Q: The target is a FAS1 domain-containing protein from Hymenobacteraceae, or possibly one domain of it. Its sequence is: MCLWGQLRTDAQSLTAKLAATASITNQSLGEGIAQKNQLLLDMVTKAGLMPILSNGEEYTLFAPSASALTHHQNDSPDQLKTYLEQHIVKGSLTTEDLKDGADLKTINGNSLRICRKKGELLVSGVKLAKSDQRYLNGVWHQLNGSFQASKSTF

The starting design is an 88-residue minibinder: MSEREEFSQLMLKLVKQGKDFFEEKIREIKATGSKEAIKLALKEMLLFLRVLEFSAKYYRPFLSKEQREYVEKVIQKAAEELKKESLS

A model of the two together, with the target as the first chain:
Amino acid sequence: MCLWGQLRTDAQSLTAKLAATASITNQSLGEGIAQKNQLLLDMVTKAGLMPILSNGEEYTLFAPSASALTHHQNDSPDQLKTYLEQHIVKGSLTTEDLKDGADLKTINGNSLRICRKKGELLVSGVKLAKSDQRYLNGVWHQLNGSFQASKSTF
Amino acid sequence: MSEREEFSQLMLKLVKQGKDFFEEKIREIKATGSKEAIKLALKEMLLFLRVLEFSAKYYRPFLSKEQREYVEKVIQKAAEELKKESLS
């Protein structure tokens, strides 16, 4: 018996108020960027992406590591937009939603392959340092690196 | 451009993005008859307003007094507009 789901549908008054006041973040992904990471805030602002993160859709942000971000801090606005959009997927995807062998499409059309091997979850070959950080309009996964467009030359 | 000036210009760029976003959402509210679309637009405006407020706190040390007053005035006007639209 799923105690949580039952409480939401049947015992609405107290349980609904507890769920609404639980330690769920009251922040959007954009607020989280502004609070957590100055360099990411600067880059998202240069790229003009903050309005997208405030629209009515949910997103999954695979946030690059701080060291990876520094390699891009002097990129042009268009280059930053391309780089950052590779890290954003439509939908609110927790690690439970990330199935081995799945492909996620980023908002700029790139593909991220999910691999699960020996208890490790890799997104496009990159490990998650911290995952499943929930926000009002999505999920934040902290990468231990960043995504690079395929380095394969064809 | 100095590092301080670069950061202040980023805050001003974000303010402009917010103003444009708010103007778009107000136009959508006035063009629609849908209560659901109005509720969504108001939520979107609230989310961006919160981004502006958090970002302004972060960027404040890099802003001149005049820039701080401008940013605060834009944020206050946006909050008043959001409240006005939510009451109508």

Where does it sit on the target?

A: Binder helices 1 and 2 lie against a mostly helical surface. There the target offers nonpolar Leu41, Met50 and Pro51, charged Glu31, Asp42 and Lys46, and a loop carrying Asn55 and Gly56. All structures and binding effects here are computed, not measured, and may be mistaken.

Q: Is p.Glu44Asp + p.Phe48Gln likely to make the binder stickier toward the target?

A: No, it is predicted to be far less sticky. Binder Glu44 hydrogen-bonds to the backbone of target Gly56, and binder Phe48 covers target Met50, Pro51 and Ser54. The mutant has no reliable placement, but shorter reach and a lost aromatic ring could both contribute.

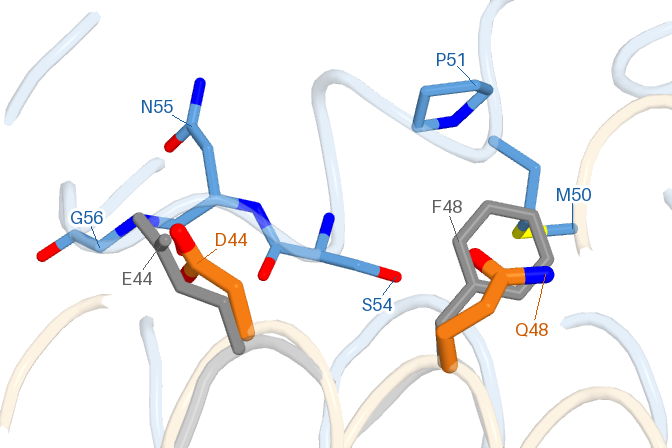
Binder p.Glu44Asp + p.Phe48Gln on the earlier pose, with old side chains gray, new ones orange, and target Met50, Pro51, Ser54, Asn55 and Gly56 blue. In every panel, a dashed line is a polar contact in that particular model; the text follows the consensus of the predictions, so the two can differ.

Q: Can I order p.Glu44His + p.Val51Leu without worrying about losing binding?

A: No, predicted binding drops sharply. The histidine touches target Gly56 but lacks glutamate's hydrogen bond. The leucine keeps valine's contact with target Met50 while losing Gly30 and Glu31. Binder Phe48 also leaves target Met50, perhaps crowded out.

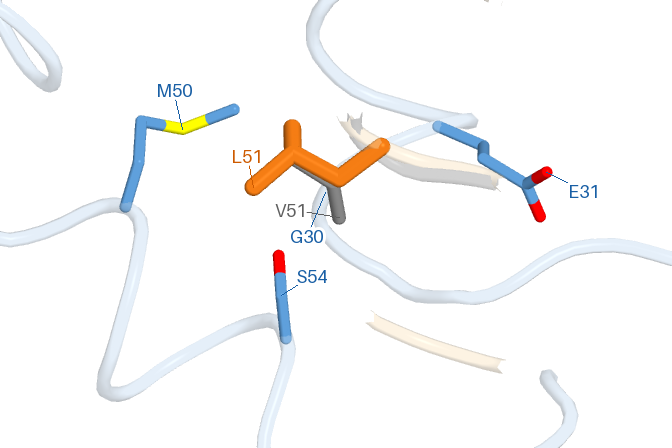
Binder p.Val51Leu beside target Gly30, Glu31 and Met50.

Q: Does p.Glu44Leu + p.Tyr58His strengthen or weaken the complex?

A: It weakens the modelled complex greatly, leaving the binder's position uncertain. A leucine side chain cannot hydrogen-bond to target Gly56, and histidine may cover target Gln38 less well than tyrosine does.

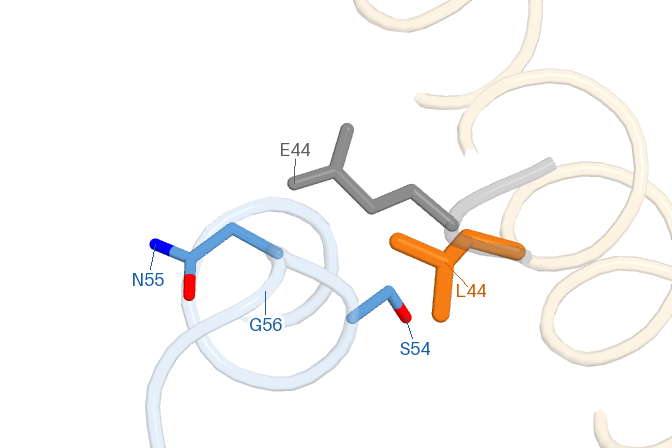
Binder p.Glu44Leu on the earlier pose, near target Asn55 and Gly56.

Q: Can p.Leu10Phe + p.Tyr58Phe out-bind the working design, which is still the starting one?

A: No, it is predicted to fall far short. Binder Leu10 rests against target Asp42 and Lys46, where a ring may be too bulky. The other replacement removes a hydroxyl near target Gln38. Without a dependable structure, the cause stays open.

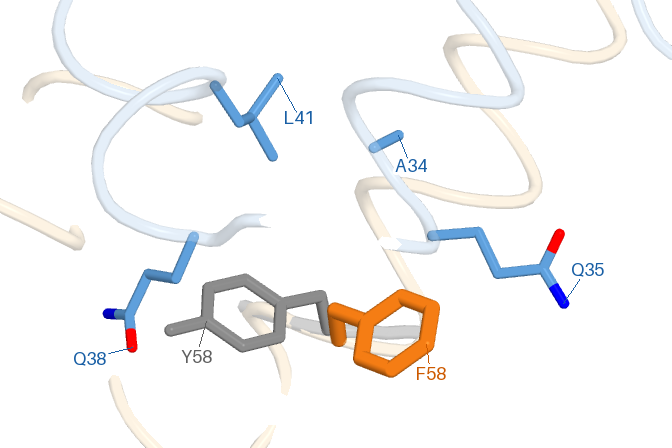
Binder p.Tyr58Phe on the earlier pose, near target Gln38 and Leu41.

Q: Would p.Leu10Asn + p.Ser55Leu make the binder stickier?

A: No, it is expected to be much less sticky, and no clear docking emerges. Asparagine may be a poor partner for the hydrocarbon stem of target Lys46. Small binder Ser55 already touches target Leu41, so leucine may lack room.

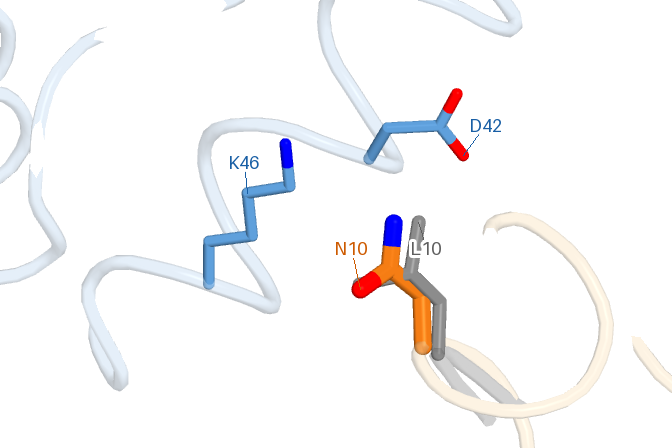
Binder p.Leu10Asn on the earlier pose, near target Asp42 and Lys46.

Q: Is p.Leu14Glu + p.Phe62Ile safe to order?

A: No, computed binding falls steeply, with no settled arrangement. Binder Leu14 lies against target Thr45 and Met50, where burying a charge is probably costly. Binder Phe62 has no lasting target contact, though replacing it could affect the fold.

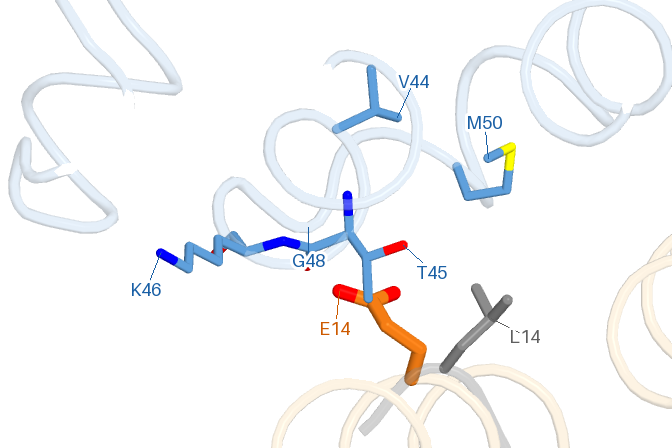
Binder p.Leu14Glu on the earlier pose, near target Thr45 and Met50.

Q: Is the complex stronger or weaker with p.Glu44Asp + p.Tyr59Arg?

A: Much weaker in the prediction, and its geometry is unresolved. Binder Tyr59 leans on target Leu41 and hydrogen-bonds to target Asp42. Arginine could pair with that acid in principle, but it gives up the ring, while the new aspartate may not reach target Gly56.

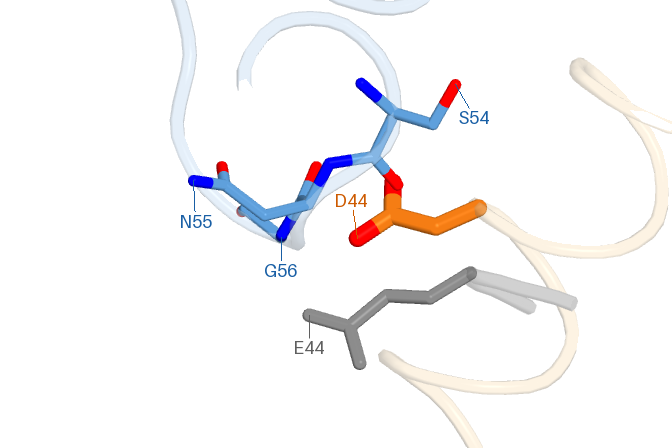
Binder p.Glu44Asp on the earlier pose, near target Asn55 and Gly56.

Q: Can p.Leu14Asn + p.Ser55Thr bind more tightly than the working design?

A: No, its predicted binding is far poorer, and it cannot be placed with confidence. Asparagine puts a polar group where leucine meets target Met50, and threonine adds a branch near target Leu41. Either might disturb the fit.

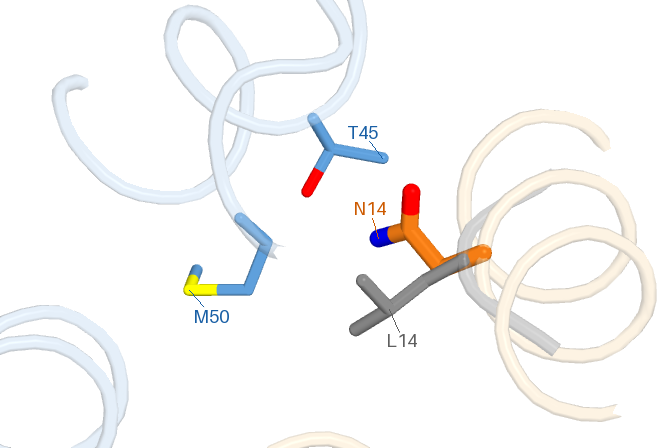
Binder p.Leu14Asn on the earlier pose, near target Thr45 and Met50.

Q: Is p.Lys13Leu + p.Leu47Pro likely to be stickier?

A: Yes, it is predicted to be stickier, and it becomes the working design. Binder position 13 trades packing and a backbone hydrogen bond at target Lys46 for packing on target Thr45. The proline still touches target Ser28. The binder shifts, bringing its Leu46 onto target Thr15, Leu18 and Ala19 and taking its Phe21 off target Ser54. Added nonpolar contact may explain the gain, but neither replacement can be credited alone.

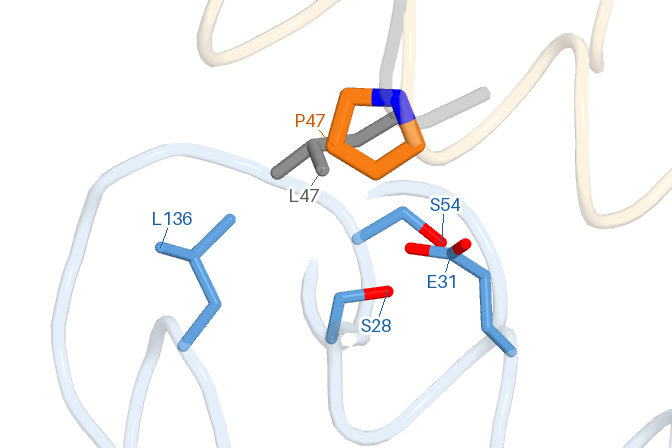
Binder p.Leu47Pro near target Ser28, Glu31, Ser54 and Leu136.

Q: Can I add p.Leu14Thr + p.Leu46Asn without losing binding?

A: No, a large loss is expected, with no trustworthy placement. Binder Leu14 meets target Thr45 and Met50, and binder Leu46 now meets target Thr15, Leu18, Ala19 and Ile24. Smaller, polar side chains probably suit both patches poorly.

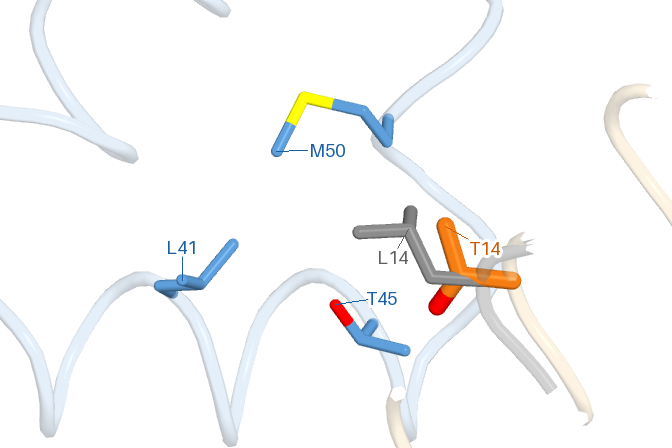
Binder p.Leu14Thr on the earlier pose, near target Leu41, Thr45 and Met50.

Q: Does p.Arg60Ile + p.Glu72Leu tighten or loosen the complex?

A: It loosens the predicted complex considerably. Binder Arg60 lies against target Trp4, whereas isoleucine finds no steady partner. The binder moves, and its Phe54 leaves target Gln35. Binder position 72, in helix 3, has no stable target contact either way, so any effect there is probably indirect.

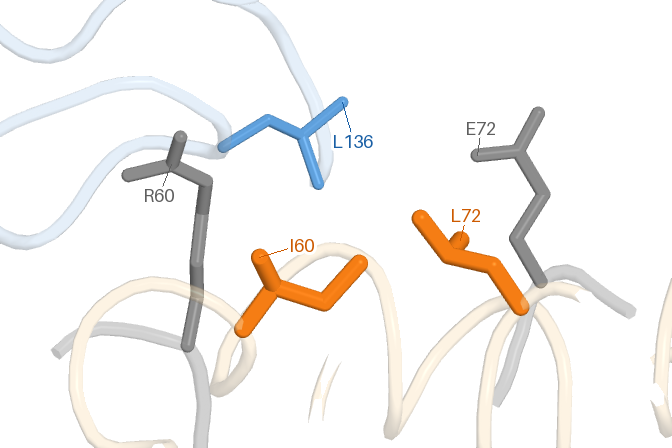
Binder p.Arg60Ile + p.Glu72Leu, with target Leu136 drawn.

Q: Could p.Val51Leu + p.Arg60Lys out-bind the working design?

A: No, it is computed to fall well short, and its docking is unclear. Binder Val51 fits against target Gly30, Glu31 and Met50, where leucine may be too long. Lysine keeps the charge but lacks arginine's flat end, which may suit target Trp4.

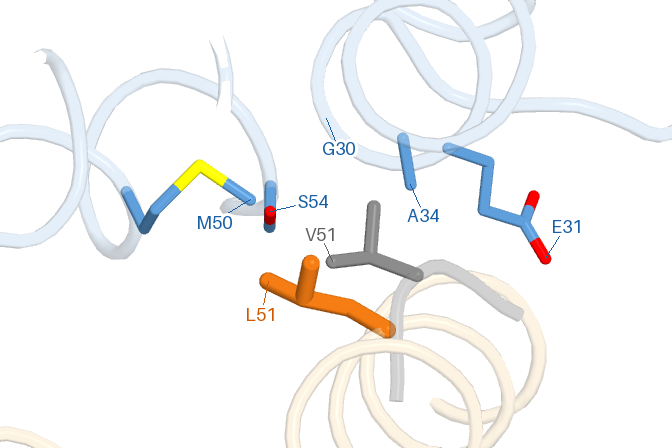
Binder p.Val51Leu near target Gly30, Glu31, Ala34 and Met50.

Q: Should p.Gln17Tyr + p.Val51Arg make the binder cling better?

A: No, the prediction is a far weaker hold, without a definite orientation. Tyrosine may be unable to copy the hydrogen bond from binder Gln17 to the backbone of target Thr45. Arginine may overfill valine's place, despite the opposite charge on target Glu31.

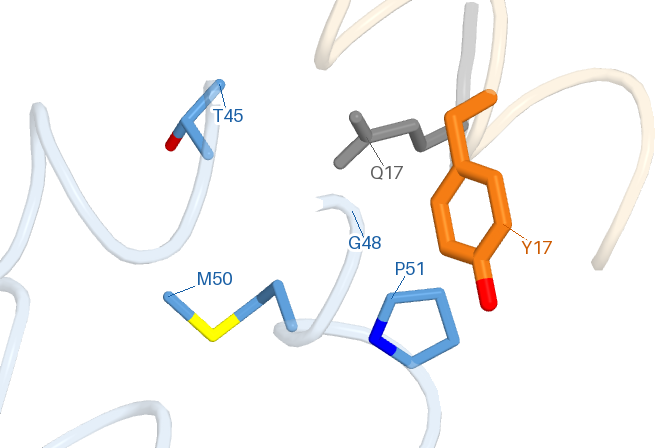
Binder p.Gln17Tyr on the earlier pose, near target Thr45, Gly48 and Met50.

Q: Can I order p.Phe54Leu + p.Tyr58Val without risking binding?

A: Yes, predicted binding improves, and this mutant becomes the working design. Binder Leu54 keeps the contacts with target Glu31 and Ala34 but gives up Gln35. Binder Val58 still meets target Gln38 and adds Leu41, while binder Pro47 slips away from target Ser28. Together, the smaller aliphatic side chains may seat helix 2 better than the rings do.

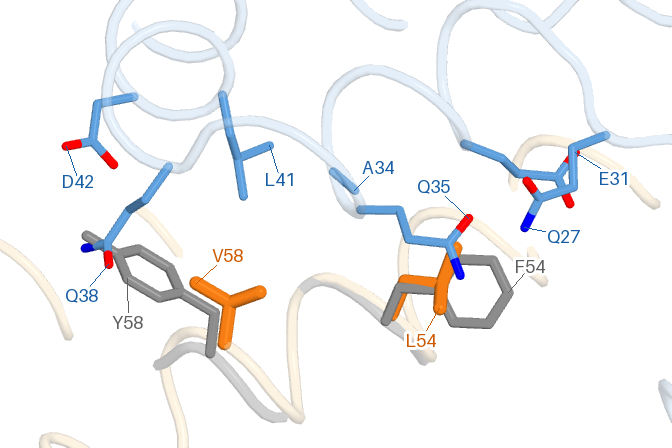
Binder p.Phe54Leu + p.Tyr58Val beside target Glu31, Ala34, Gln35, Gln38 and Leu41.

Q: Does p.Val51Leu + p.Tyr59Gly strengthen or weaken that complex?

A: It is predicted to weaken it severely, and no convincing arrangement appears. Glycine has neither a ring for target Leu41 nor a hydroxyl for target Asp42, and it tends to destabilize helices. Leucine may again crowd the space by target Gly30.

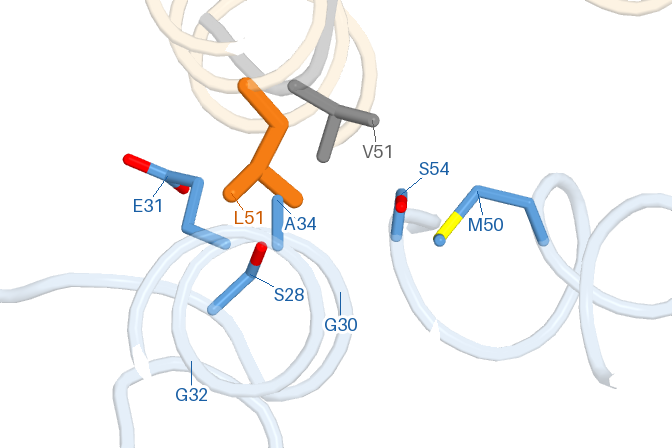
Binder p.Val51Leu on the earlier pose, near target Gly30, Glu31 and Met50.

Q: Can p.Phe7Lys + p.Phe48Arg beat the working design?

A: No, its modelled binding is far weaker. Binder Phe7 touches target Asp42, but lysine makes no steady contact. Binder Arg48 forms a salt bridge with target Glu31, abandoning phenylalanine's place on target Met50, Pro51 and Ser54. Binder Leu46 also loses target Ala19. The charge pair apparently cannot repay the lost packing.

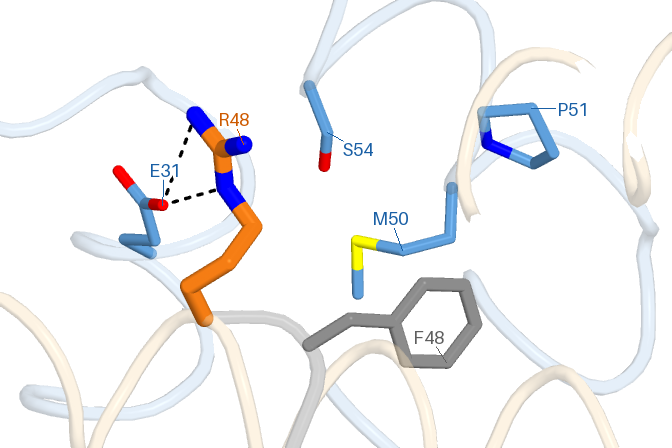
Binder p.Phe48Arg with target Glu31, Met50, Pro51 and Ser54.

Q: Is the binder likely to be stickier with p.Leu10His + p.Ile75Asn?

A: No, it is predicted to be much less sticky, with its position in doubt. Histidine may fit against target Asp42 and Lys46 less well than leucine. Binder Ile75 only grazes target Ala11 and Thr15, so asparagine there might instead unsettle the binder's own packing.

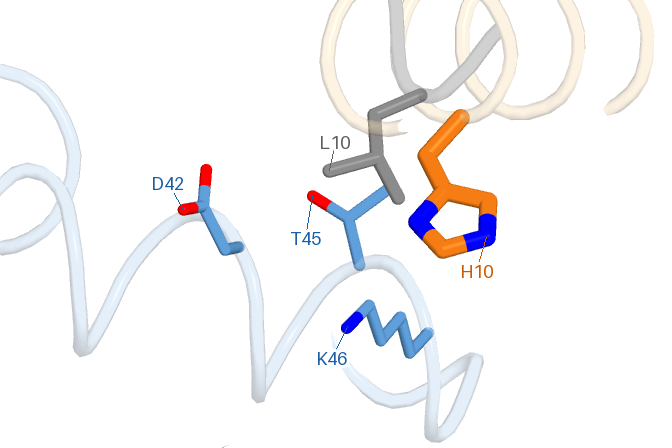
Binder p.Leu10His on the earlier pose, near target Asp42, Thr45 and Lys46.

Q: Can I order p.Pro47Trp + p.Gln76Met and expect to keep binding?

A: Yes, binding is predicted to improve, and both replacements are kept. Binder Pro47 only brushes the target, whereas tryptophan spreads across target Ser28, Ser54, Asn55, Gly56, Leu136 and Asn137. Binder position 76 loses its contact with target Ala11. As the binder shifts, its Phe21 settles on target Pro51 and Ser54, its Lys25 hydrogen-bonds to target Asn55, and its Leu46 leaves target Thr15, Leu18 and Ala19. The broad ring plausibly helps, though no mutant isolates it.

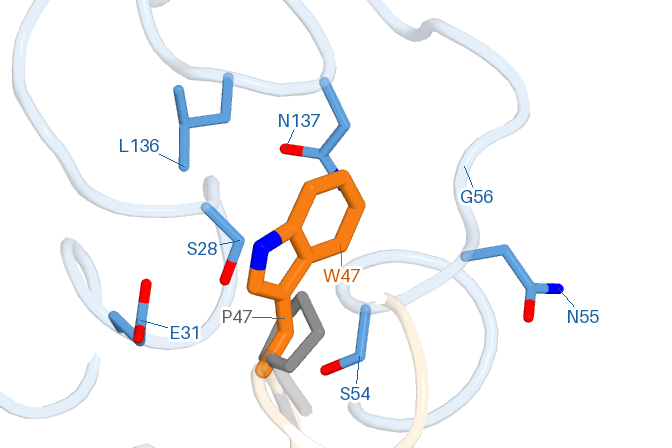
Binder p.Pro47Trp among target Ser28, Ser54, Asn55, Gly56, Leu136 and Asn137.

Q: Which design is best overall?

A: The one carrying p.Lys13Leu + p.Leu47Trp + p.Phe54Leu + p.Tyr58Val + p.Gln76Met. It is predicted to bind far better than the start, with a confidently modelled interface. Its sequence is: MSEREEFSQLMLLLVKQGKDFFEEKIREIKATGSKEAIKLALKEMLWFLRVLELSAKVYRPFLSKEQREYVEKVIMKAAEELKKESLS

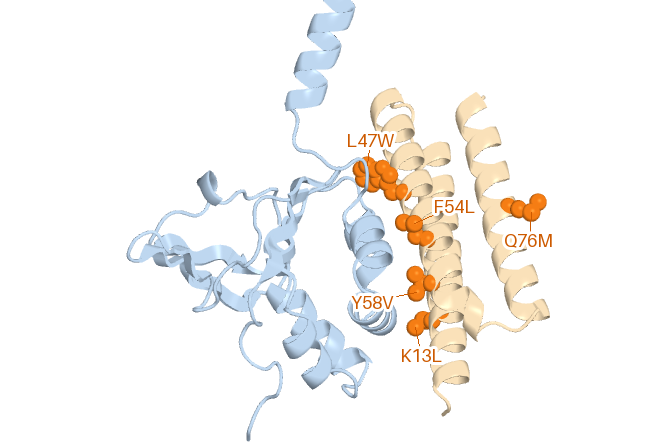
The whole final complex, with the target pale blue, the binder pale orange and side chains that differ from the start as orange spheres.

Q: What does this target want from a binder?

A: The predictions favor a nonpolar center, with binder Leu14, Phe48 and compact Val51 around target Met50, and binder Phe21 on target Pro51. Along helix 1, they favor leucines at 10 and 13, against target Lys46 and Thr45 respectively. Along helix 2, they favor a broad aromatic at 47 for the target's loops, and modest aliphatic side chains at 54 and 58.

Polar contacts surround that center. Binder Glu6 pairs with target Lys46, binder Gln17 and Glu44 reach the backbone of target Thr45 and Gly56, and binder Lys25 and Tyr59 hydrogen-bond to target Asn55 and Asp42.

The predictions disfavor mutants with polar or charged residues at binder positions 10, 14 or 48, a ring at 10, larger side chains at 51 or 55, or replacements of binder Gln17, Glu44, Tyr59 or Arg60. Because every mutant changes two positions together, each of these preferences remains an inference.